Side-chain swaps in a minibinder against an actinomycete thioredoxin family protein

The target is a thioredoxin family protein from an Actinomycetes bacterium.

Target sequence: MSTAPGRTVRVEILARRDCPSRDLAISLVDEAIFATGVPARVEMIDVVTEEQARRRRFLGSPSVRVDGRDVDPWADGRTDYSLSTRIYRTERGLAGGPDVGWIGAALVHAAELAAAGGT

Starting sequence of the 67-residue minibinder: PPPEQMNRDEMELLIEYLTGKISYEEFKKEMDEKGFSDSFKNSVKDYKKYEEEKEEFVKLAKKLLKQ

In silico complex, binder last:
């Protein structure tokens, strides 16, 4: 069951091309990676059409995923896939992007899974 | 509570309601006439919860609507 050394956590940032919160999402991901020290590969994914939104299960712009899982703890079970704007309710208030703590927790969890799988 | 996901038309209408430019009855009529999603309609049924967040929401939503 051991995985190869050097498995890198994958972070995806999904956004509309005209998303006003694109830079915010990038900044939050960078901050979370820096604060946790978890090695991660970041991919930007443009979502341009309603068809793309459905295909990618897009819950609105921006979305952030760590190893394919949305970092918002309340995202499970949502299926309102659309080319839309996403409003986040964080412990710090309403925001245009996910809480940096959620991203950090997701990164640490992904790293723990990778370490456990190395046994 | 305000919906966590809205298209532009839904967001603009909700701002008009929360800023007092239209009444709740006008807001409800427009929602029905424009055929907005059930998810949006269900999210806004309890408009009293929006009173606690309305100023914060309006500020954020206006920022997100700018080009």
């Amino acid at each position: 069951m051991s995985t190869a050394p050097g498995r890198t956590v994958r972070v995806e940032i999904l956004a509309r091309r005209d998303c006003p919160s694109r830079d915010l999402a990038i900044s939050l991901v960078d901050e979370a990676i820096f604060a946790t020290g978890v090695p991660a590969r970041v991919e930007m994914i443009d979502v341009v059409t309603e068809e793309q939104a459905r295909r990618r299960r897009f819950l609105g712009s921006p979305s952030v995923r760590v190893d394919g899982r949305d970092v918002d703890p309340w995202a499970d079970g949502r299926t309102d896939y659309s080319l839309s704007t996403r409003i986040y309710r964080t412990e710090r208030g309403l925001a245009g992007g996910p809480d940096v703590g959620w991203i950090g927790a997701a990164l640490v969890h992904a790293a723990e899974l990778a370490a456990a799988g190395g046994t | 509570p305000p919906p966590e996901q809205m298209n532009r038309d839904e967001m603009e209408l909700l701002i008009e309601y929360l800023t007092g430019k239209i009444s709740y009855e006008e807001f409800k009529k427009e929602m029905d006439e424009k055929g907005f999603s059930d998810s949006f309609k269900n999210s806004v049924k309890d408009y009293k919860k929006y009173e606690e967040e309305k100023e914060e929401f309006v500020k954020l939503a206006k920022k997100l609507l700018k080009q």

Every structure and effect described here is a computed prediction, and none rests on a binding measurement.

The first mutant carries Leu60Ala and is predicted to bind far worse than the parent sequence, meaning the best design so far. Leu60 lies on the binder's fourth helix and rests against the target's Ile87, Leu94 and Ala95. Alanine keeps only a methyl group, and the model can no longer place the binder reliably. The likely reason is that this hydrophobic patch, formed by a target loop, needs a side chain long enough to cover it.

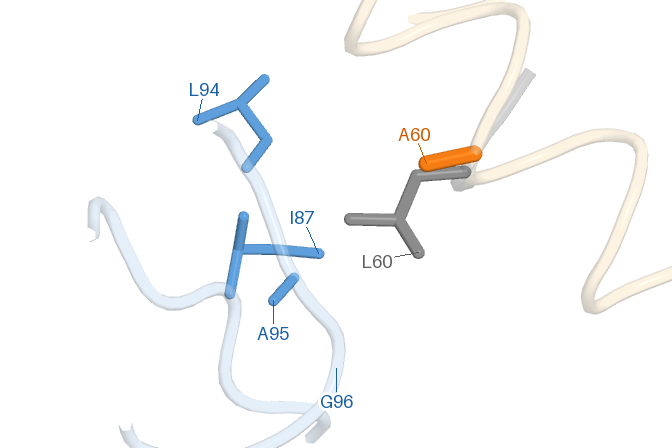
Leu60Ala overlaid on the parent pose near target Ile87, Leu94, Ala95 and Gly96, with the old side chain in gray, the new one in orange and the target's residues in blue. The close-ups each come from a single predicted structure, whose polar contacts are dashed; the description keeps to bonds found in a majority of the models.

Glu53Asp, on the same helix, is predicted to be neutral. Glu53 forms a salt bridge with the target's Arg89 and also touches its Leu94. The shorter aspartate keeps the bridge but loses Leu94, while the binder's Glu4 and Gln67 gain contact with target Arg78 and Pro20, respectively. Either acid evidently reaches the long, flexible arginine. The swap is not carried forward.

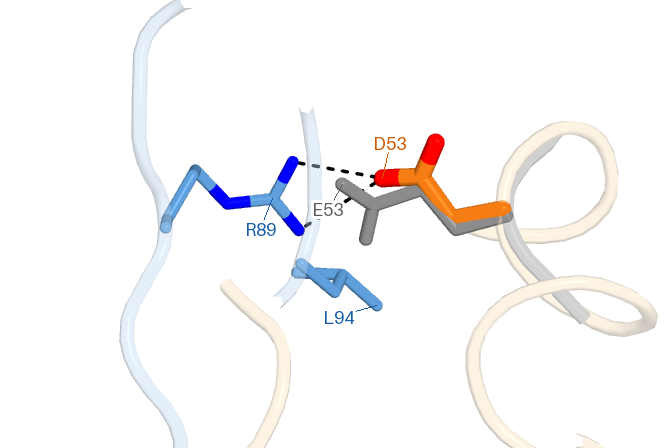
Glu53Asp with target Arg89 and Leu94.

With Pro1Asp, Asn7Lys, Ser39Asp and Leu60Gln together, the modelled interface deteriorates sharply. In the parent, Pro1 and Asn7 only graze target Arg89 and Ser84, and Ser39, on the third helix, hydrogen-bonds to target Asp80. The mutant has no dependable bound structure. An aspartate at 39 could repel Asp80, and glutamine at 60 would bring a polar amide to the patch where alanine fares badly, but no single swap can be assigned the loss.

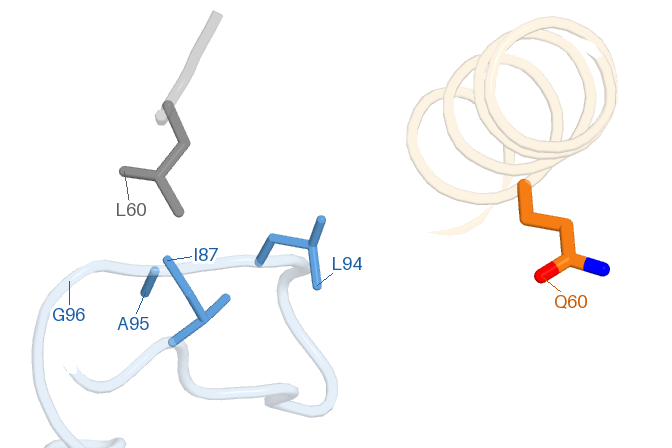
Leu60Gln overlaid on the parent pose, with target Ile87, Leu94, Ala95 and Gly96.

The Gln5His mutant underperforms in silico. Gln5, in the binder's N-terminal loop, lies against target Leu59 and Asp80, hydrogen-bonds to their backbones, and makes further hydrogen bonds to Arg78, Ser82 and Ser84. With histidine, the binder's placement becomes uncertain. An amide can donate and accept hydrogen bonds from one compact group, and a bulkier, rigid ring probably cannot meet the same partners.

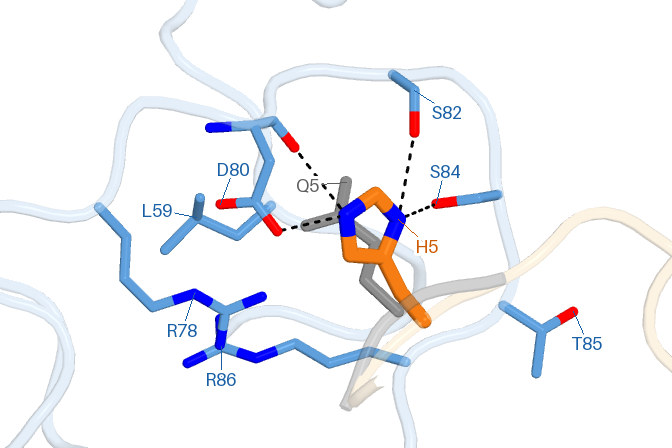
Gln5His with target Leu59, Arg78, Asp80, Ser82 and Ser84.

Met11His is predicted to be strongly deleterious. Met11 extends from the binder's first helix to lie against target Thr85, and the model finds no convincing complex once it is replaced. Methionine is flexible and nonpolar, well suited to settling against a threonine methyl group, whereas histidine is more polar and less adaptable in shape. This modest contact may matter more than it appears to, or Met11 may also support the binder's fold.

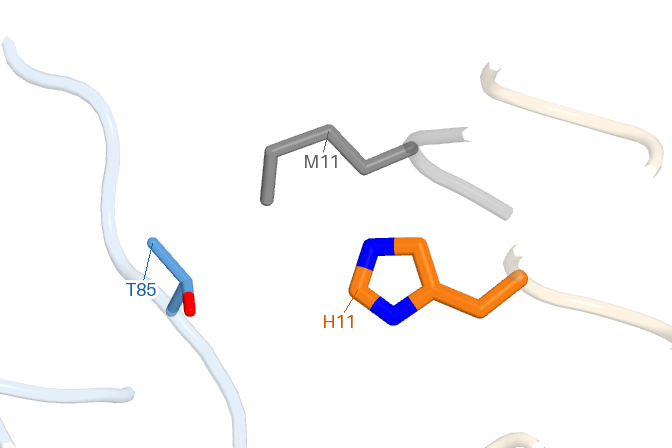
Met11His overlaid on the parent pose beside target Thr85.

With Gln5Asn, the modelled interface improves. Asparagine retains the hydrogen bonds to the backbones of target Leu59 and Asp80 and the contact with Leu59. It gives up those to Arg78, Ser82 and Ser84, but forms another to Asp80 and nestles against Ser84. Elsewhere, the binder's Glu56 gains contact with target Gly93. Taken with the histidine result, this suggests that the site suits an amide, and that a shorter one, with less freedom to lose on binding, fits better despite having fewer partners. This mutant becomes the parent sequence.

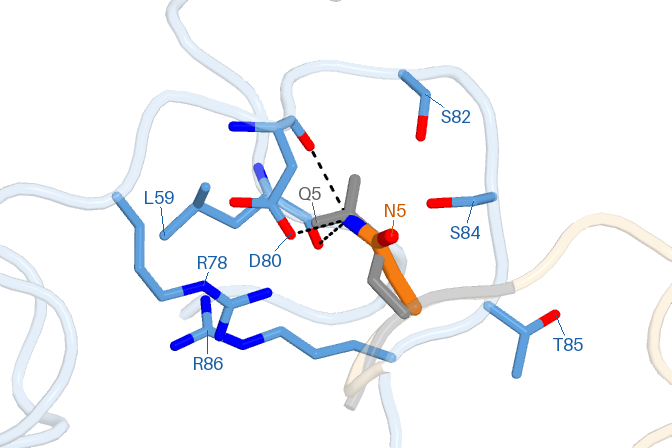
Gln5Asn with target Leu59, Arg78, Asp80, Ser82 and Ser84.

A mutant combining Pro1Ala, Met11Leu, Glu53Thr and Phe57Leu is much less likely to bind, by the model. Pro1 is marginal to the interface, but the parent uses Met11 against target Thr85, Glu53 in the bridge to Arg89, and Phe57, on the fourth helix, against Leu94. Threonine cannot form that salt bridge, and both leucines reshape nonpolar contacts. No trustworthy binding mode emerges, and this mutant alone cannot separate the effects.

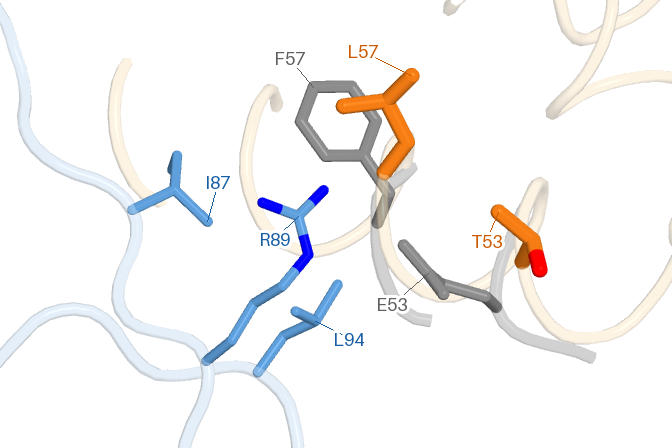
Glu53Thr and Phe57Leu overlaid on the parent pose, with target Ile87, Arg89 and Leu94.

The combination of Met6Ser, Tyr47Ile, Leu64Ile and Lys66Tyr also underperforms by a wide margin in silico. In the parent, Met6 hydrogen-bonds backbone to backbone with target Thr85, and Leu64, late in the fourth helix, sits against target Pro20. Tyr47 just brushes target Leu94, and Lys66 has no lasting contact. Serine could in principle keep the backbone bond, yet the complex is no longer well defined. Isoleucine, which branches closer to the backbone than leucine, may fit poorly at 64, though any of the four swaps could contribute.

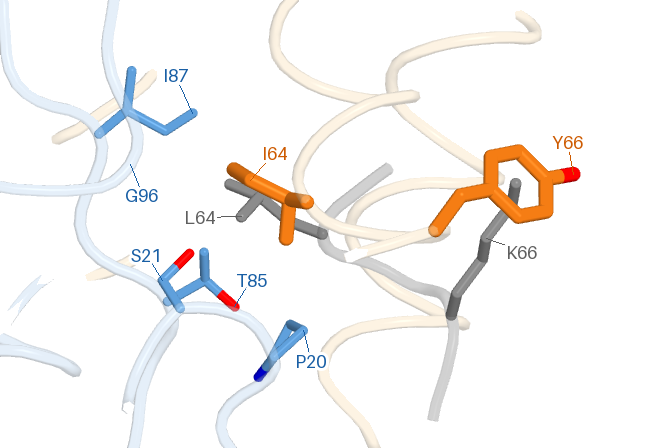
Leu64Ile and Lys66Tyr with target Pro20, Ser21, Thr85, Ile87 and Gly96.

Leu64Phe on its own is predicted to bind far worse. The leucine meets the ring of target Pro20, and with phenylalanine the model cannot settle on a bound arrangement. Both side chains are hydrophobic, so the difficulty is probably one of shape, with too little room beside the proline for a broad aromatic ring.

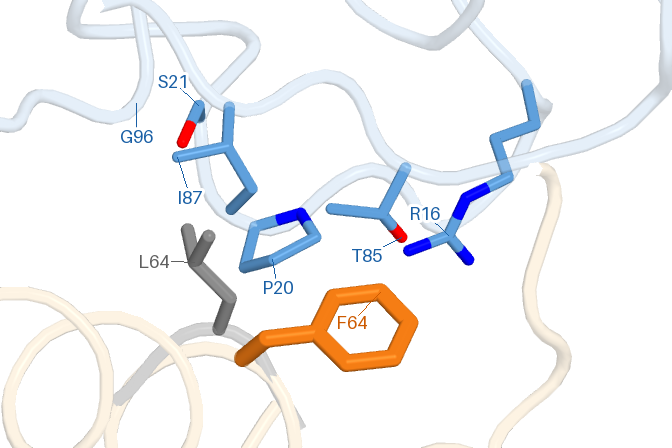
Leu64Phe overlaid on the parent pose, with target Arg16, Pro20, Ser21, Thr85 and Ile87.

Asn5Asp, Glu56Met, Phe57Tyr and Leu64Glu are jointly predicted to be highly deleterious. The mutant cannot be placed with confidence, and each swap offers a possible reason. Aspartate at 5 lacks the amide that donates hydrogen bonds, and brings a negative charge near target Asp80. Methionine cannot reproduce the hydrogen bond from Glu56 to the backbone of target Leu94. Tyrosine adds a hydroxyl to the ring that meets Leu94, and glutamate sets a charge against target Pro20. Their individual shares are unknown.

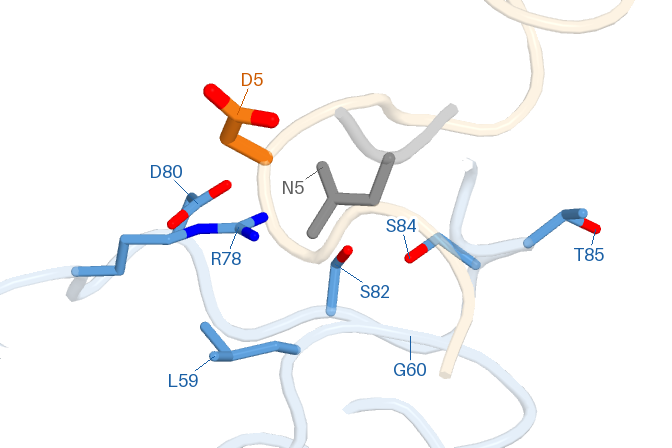
Asn5Asp overlaid on the parent pose, with target Leu59, Arg78, Asp80, Ser82 and Ser84.

The modelled interface deteriorates with Val44Thr. Neither residue at this position on the third helix makes a stable contact with the target. Elsewhere the binder's Met6 gains contact with target Ile87, while Leu60 loses it and Glu56 loses target Gly93. Exchanging a methyl for a hydroxyl may disturb the binder's internal packing and shift the fourth helix, an indirect effect that remains an inference.

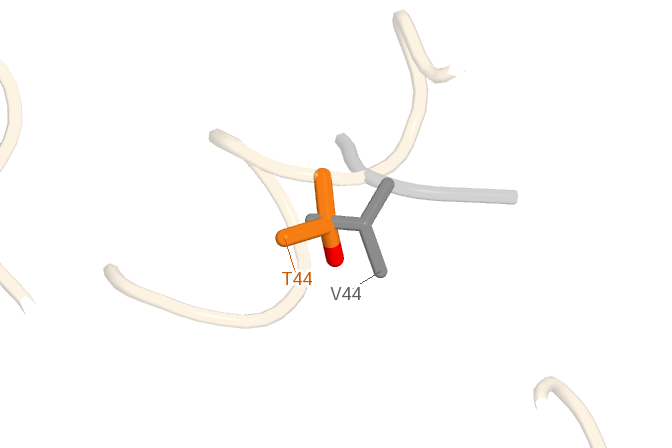
Val44Thr, with no target residue close enough to be drawn.

Lys34Leu, on the second helix, makes the binder less likely to bind, by the model. Neither lysine nor leucine engages the target there, and the contacts do not explain the result. The parent sequence keeps Lys34.

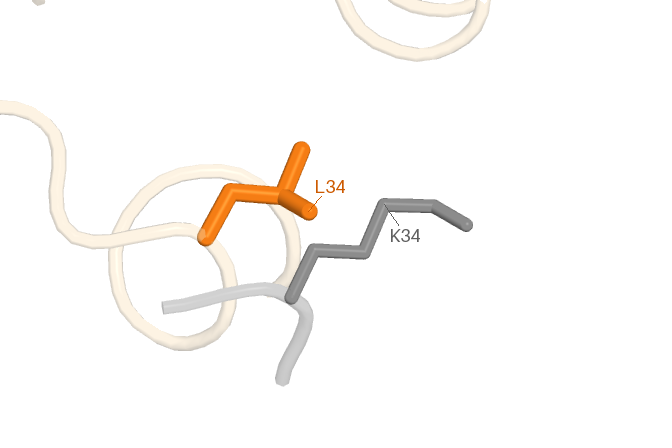
Lys34Leu, with no target residue near enough to show.

Phe57Leu, now made alone, is predicted to bind much worse. Phe57 lies against target Leu94, and the leucine mutant yields no reliable complex. A smaller aliphatic side chain presumably cannot replace the flat surface of the ring. This swap could by itself account for the poor showing of the earlier combination that contained it, which therefore says little about Met11Leu or Glu53Thr.

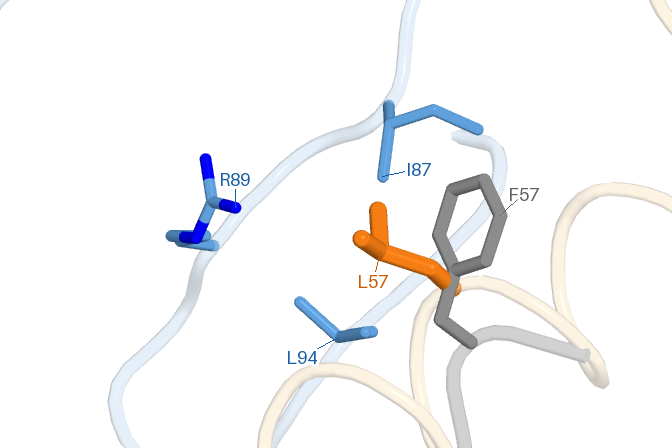
Phe57Leu overlaid on the parent pose, with target Ile87, Arg89 and Leu94.

The mutant with Pro2Ile, Glu4Gln, Phe36Val and Tyr50Asp outperforms the parent sequence in silico. Ile2 keeps the backbone hydrogen bond that Pro2 makes to target Arg89, and positions 36 and 50 have no persistent target contact before or after. Glu4 forms salt bridges with target Arg78 and Arg89, but also lies near the like charge of target Asp72. Gln4 gives up the bridges and escapes that repulsion, while hydrogen-bonding to Arg78, staying in contact with it and preserving the backbone pairing with target Ile87. The binder's Asn5 loses its close packing against target Leu59. Relief of repulsion is a plausible source of the gain, but no swap is isolated, and all four pass into the new parent sequence.

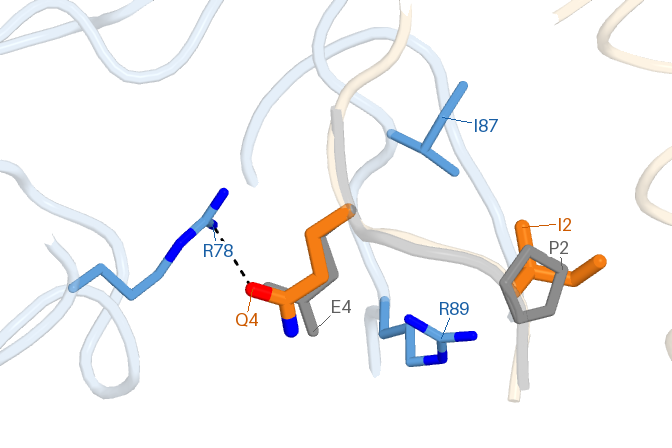
Glu4Gln and Pro2Ile with target Arg78, Ile87 and Arg89.

With Glu56Phe, the modelled interface deteriorates greatly. Glu56, on the fourth helix, both touches target Leu94 and hydrogen-bonds to its backbone. Phenylalanine makes no steady contact with the target, and a contact gained between the binder's Phe57 and Leu94 does not compensate. Although Leu94 is hydrophobic, the part of the loop facing position 56 appears to need a polar partner for its backbone.

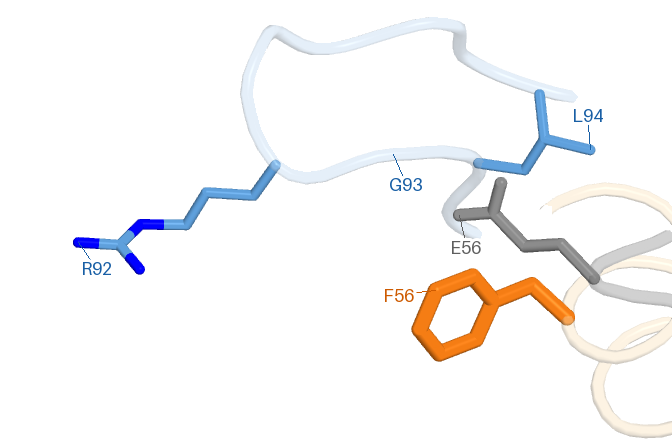
Glu56Phe with target Arg92, Gly93 and Leu94.

Leu14Phe is predicted to be beneficial. This position on the first helix has no sustained contact with the target as either residue, so the contacts offer no explanation. The larger ring might fill out the binder's own core, but that is conjecture. The swap joins the parent sequence.

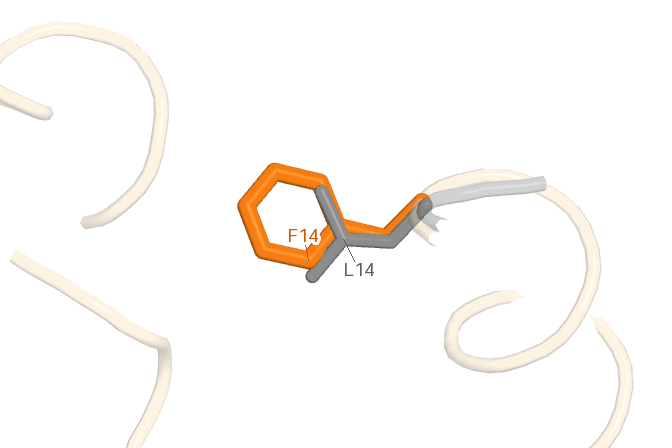
Leu14Phe, with no target residue within drawing range.

Phe14Leu, Glu33Lys, Ala61Leu and Leu64Phe together give a mutant predicted to bind far worse. Of these positions, only 64 meets the target in the parent, at Pro20, and the mutant's placement is unresolved. It reverses the favorable swap at 14 and repeats one at 64 that is very damaging alone in an earlier parent. Those may suffice to explain the loss, leaving the effects of Glu33Lys and Ala61Leu unknown.

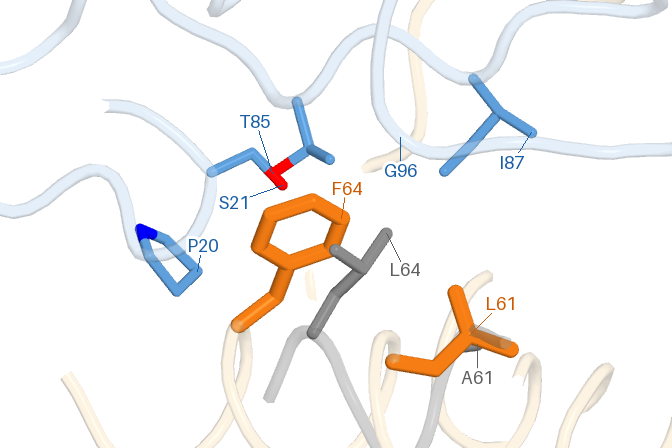
Leu64Phe and Ala61Leu with target Pro20, Ser21, Thr85, Ile87 and Gly96.

The best design overall is thus the Leu14Phe mutant, which also inherits Pro2Ile, Glu4Gln, Gln5Asn, Phe36Val and Tyr50Asp. It is predicted to bind far better than the starting design, with a confidently modelled interface.

Its sequence is: PIPQNMNRDEMELFIEYLTGKISYEEFKKEMDEKGVSDSFKNSVKDYKKDEEEKEEFVKLAKKLLKQ

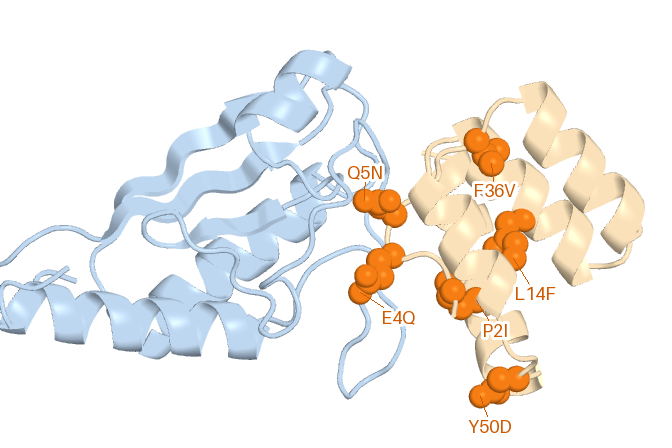
The final complex, with the target in pale blue, the binder in pale orange and the side chains that differ from the start as orange spheres.

The predictions favor a binder that holds the target's loops with both its N-terminal segment and its fourth helix. In the first region, binder positions 4 and 6 pair their backbones with target Ile87 and Thr85, and Met11 covers Thr85. Position 5 does best with a short, neutral amide directed at target Leu59 and Asp80. Glutamine at 4 keeps hold of target Arg78 without placing a charge near Asp72, although its benefit is seen only in combination.

On the fourth helix, the predictions favor an aromatic ring at 57 and leucine at 60 over target Ile87 and Leu94, and leucine at 64 against Pro20. Beside these belong an acid of either length at 53 for target Arg89 and a glutamate at 56 for the backbone of Leu94. They disfavor shrinking the side chains at 57 or 60, histidine at 5 or 11, and phenylalanine at 56 or 64. Positions away from the target also count, with the model preferring phenylalanine at 14, lysine at 34 and valine at 44 to the alternatives tried.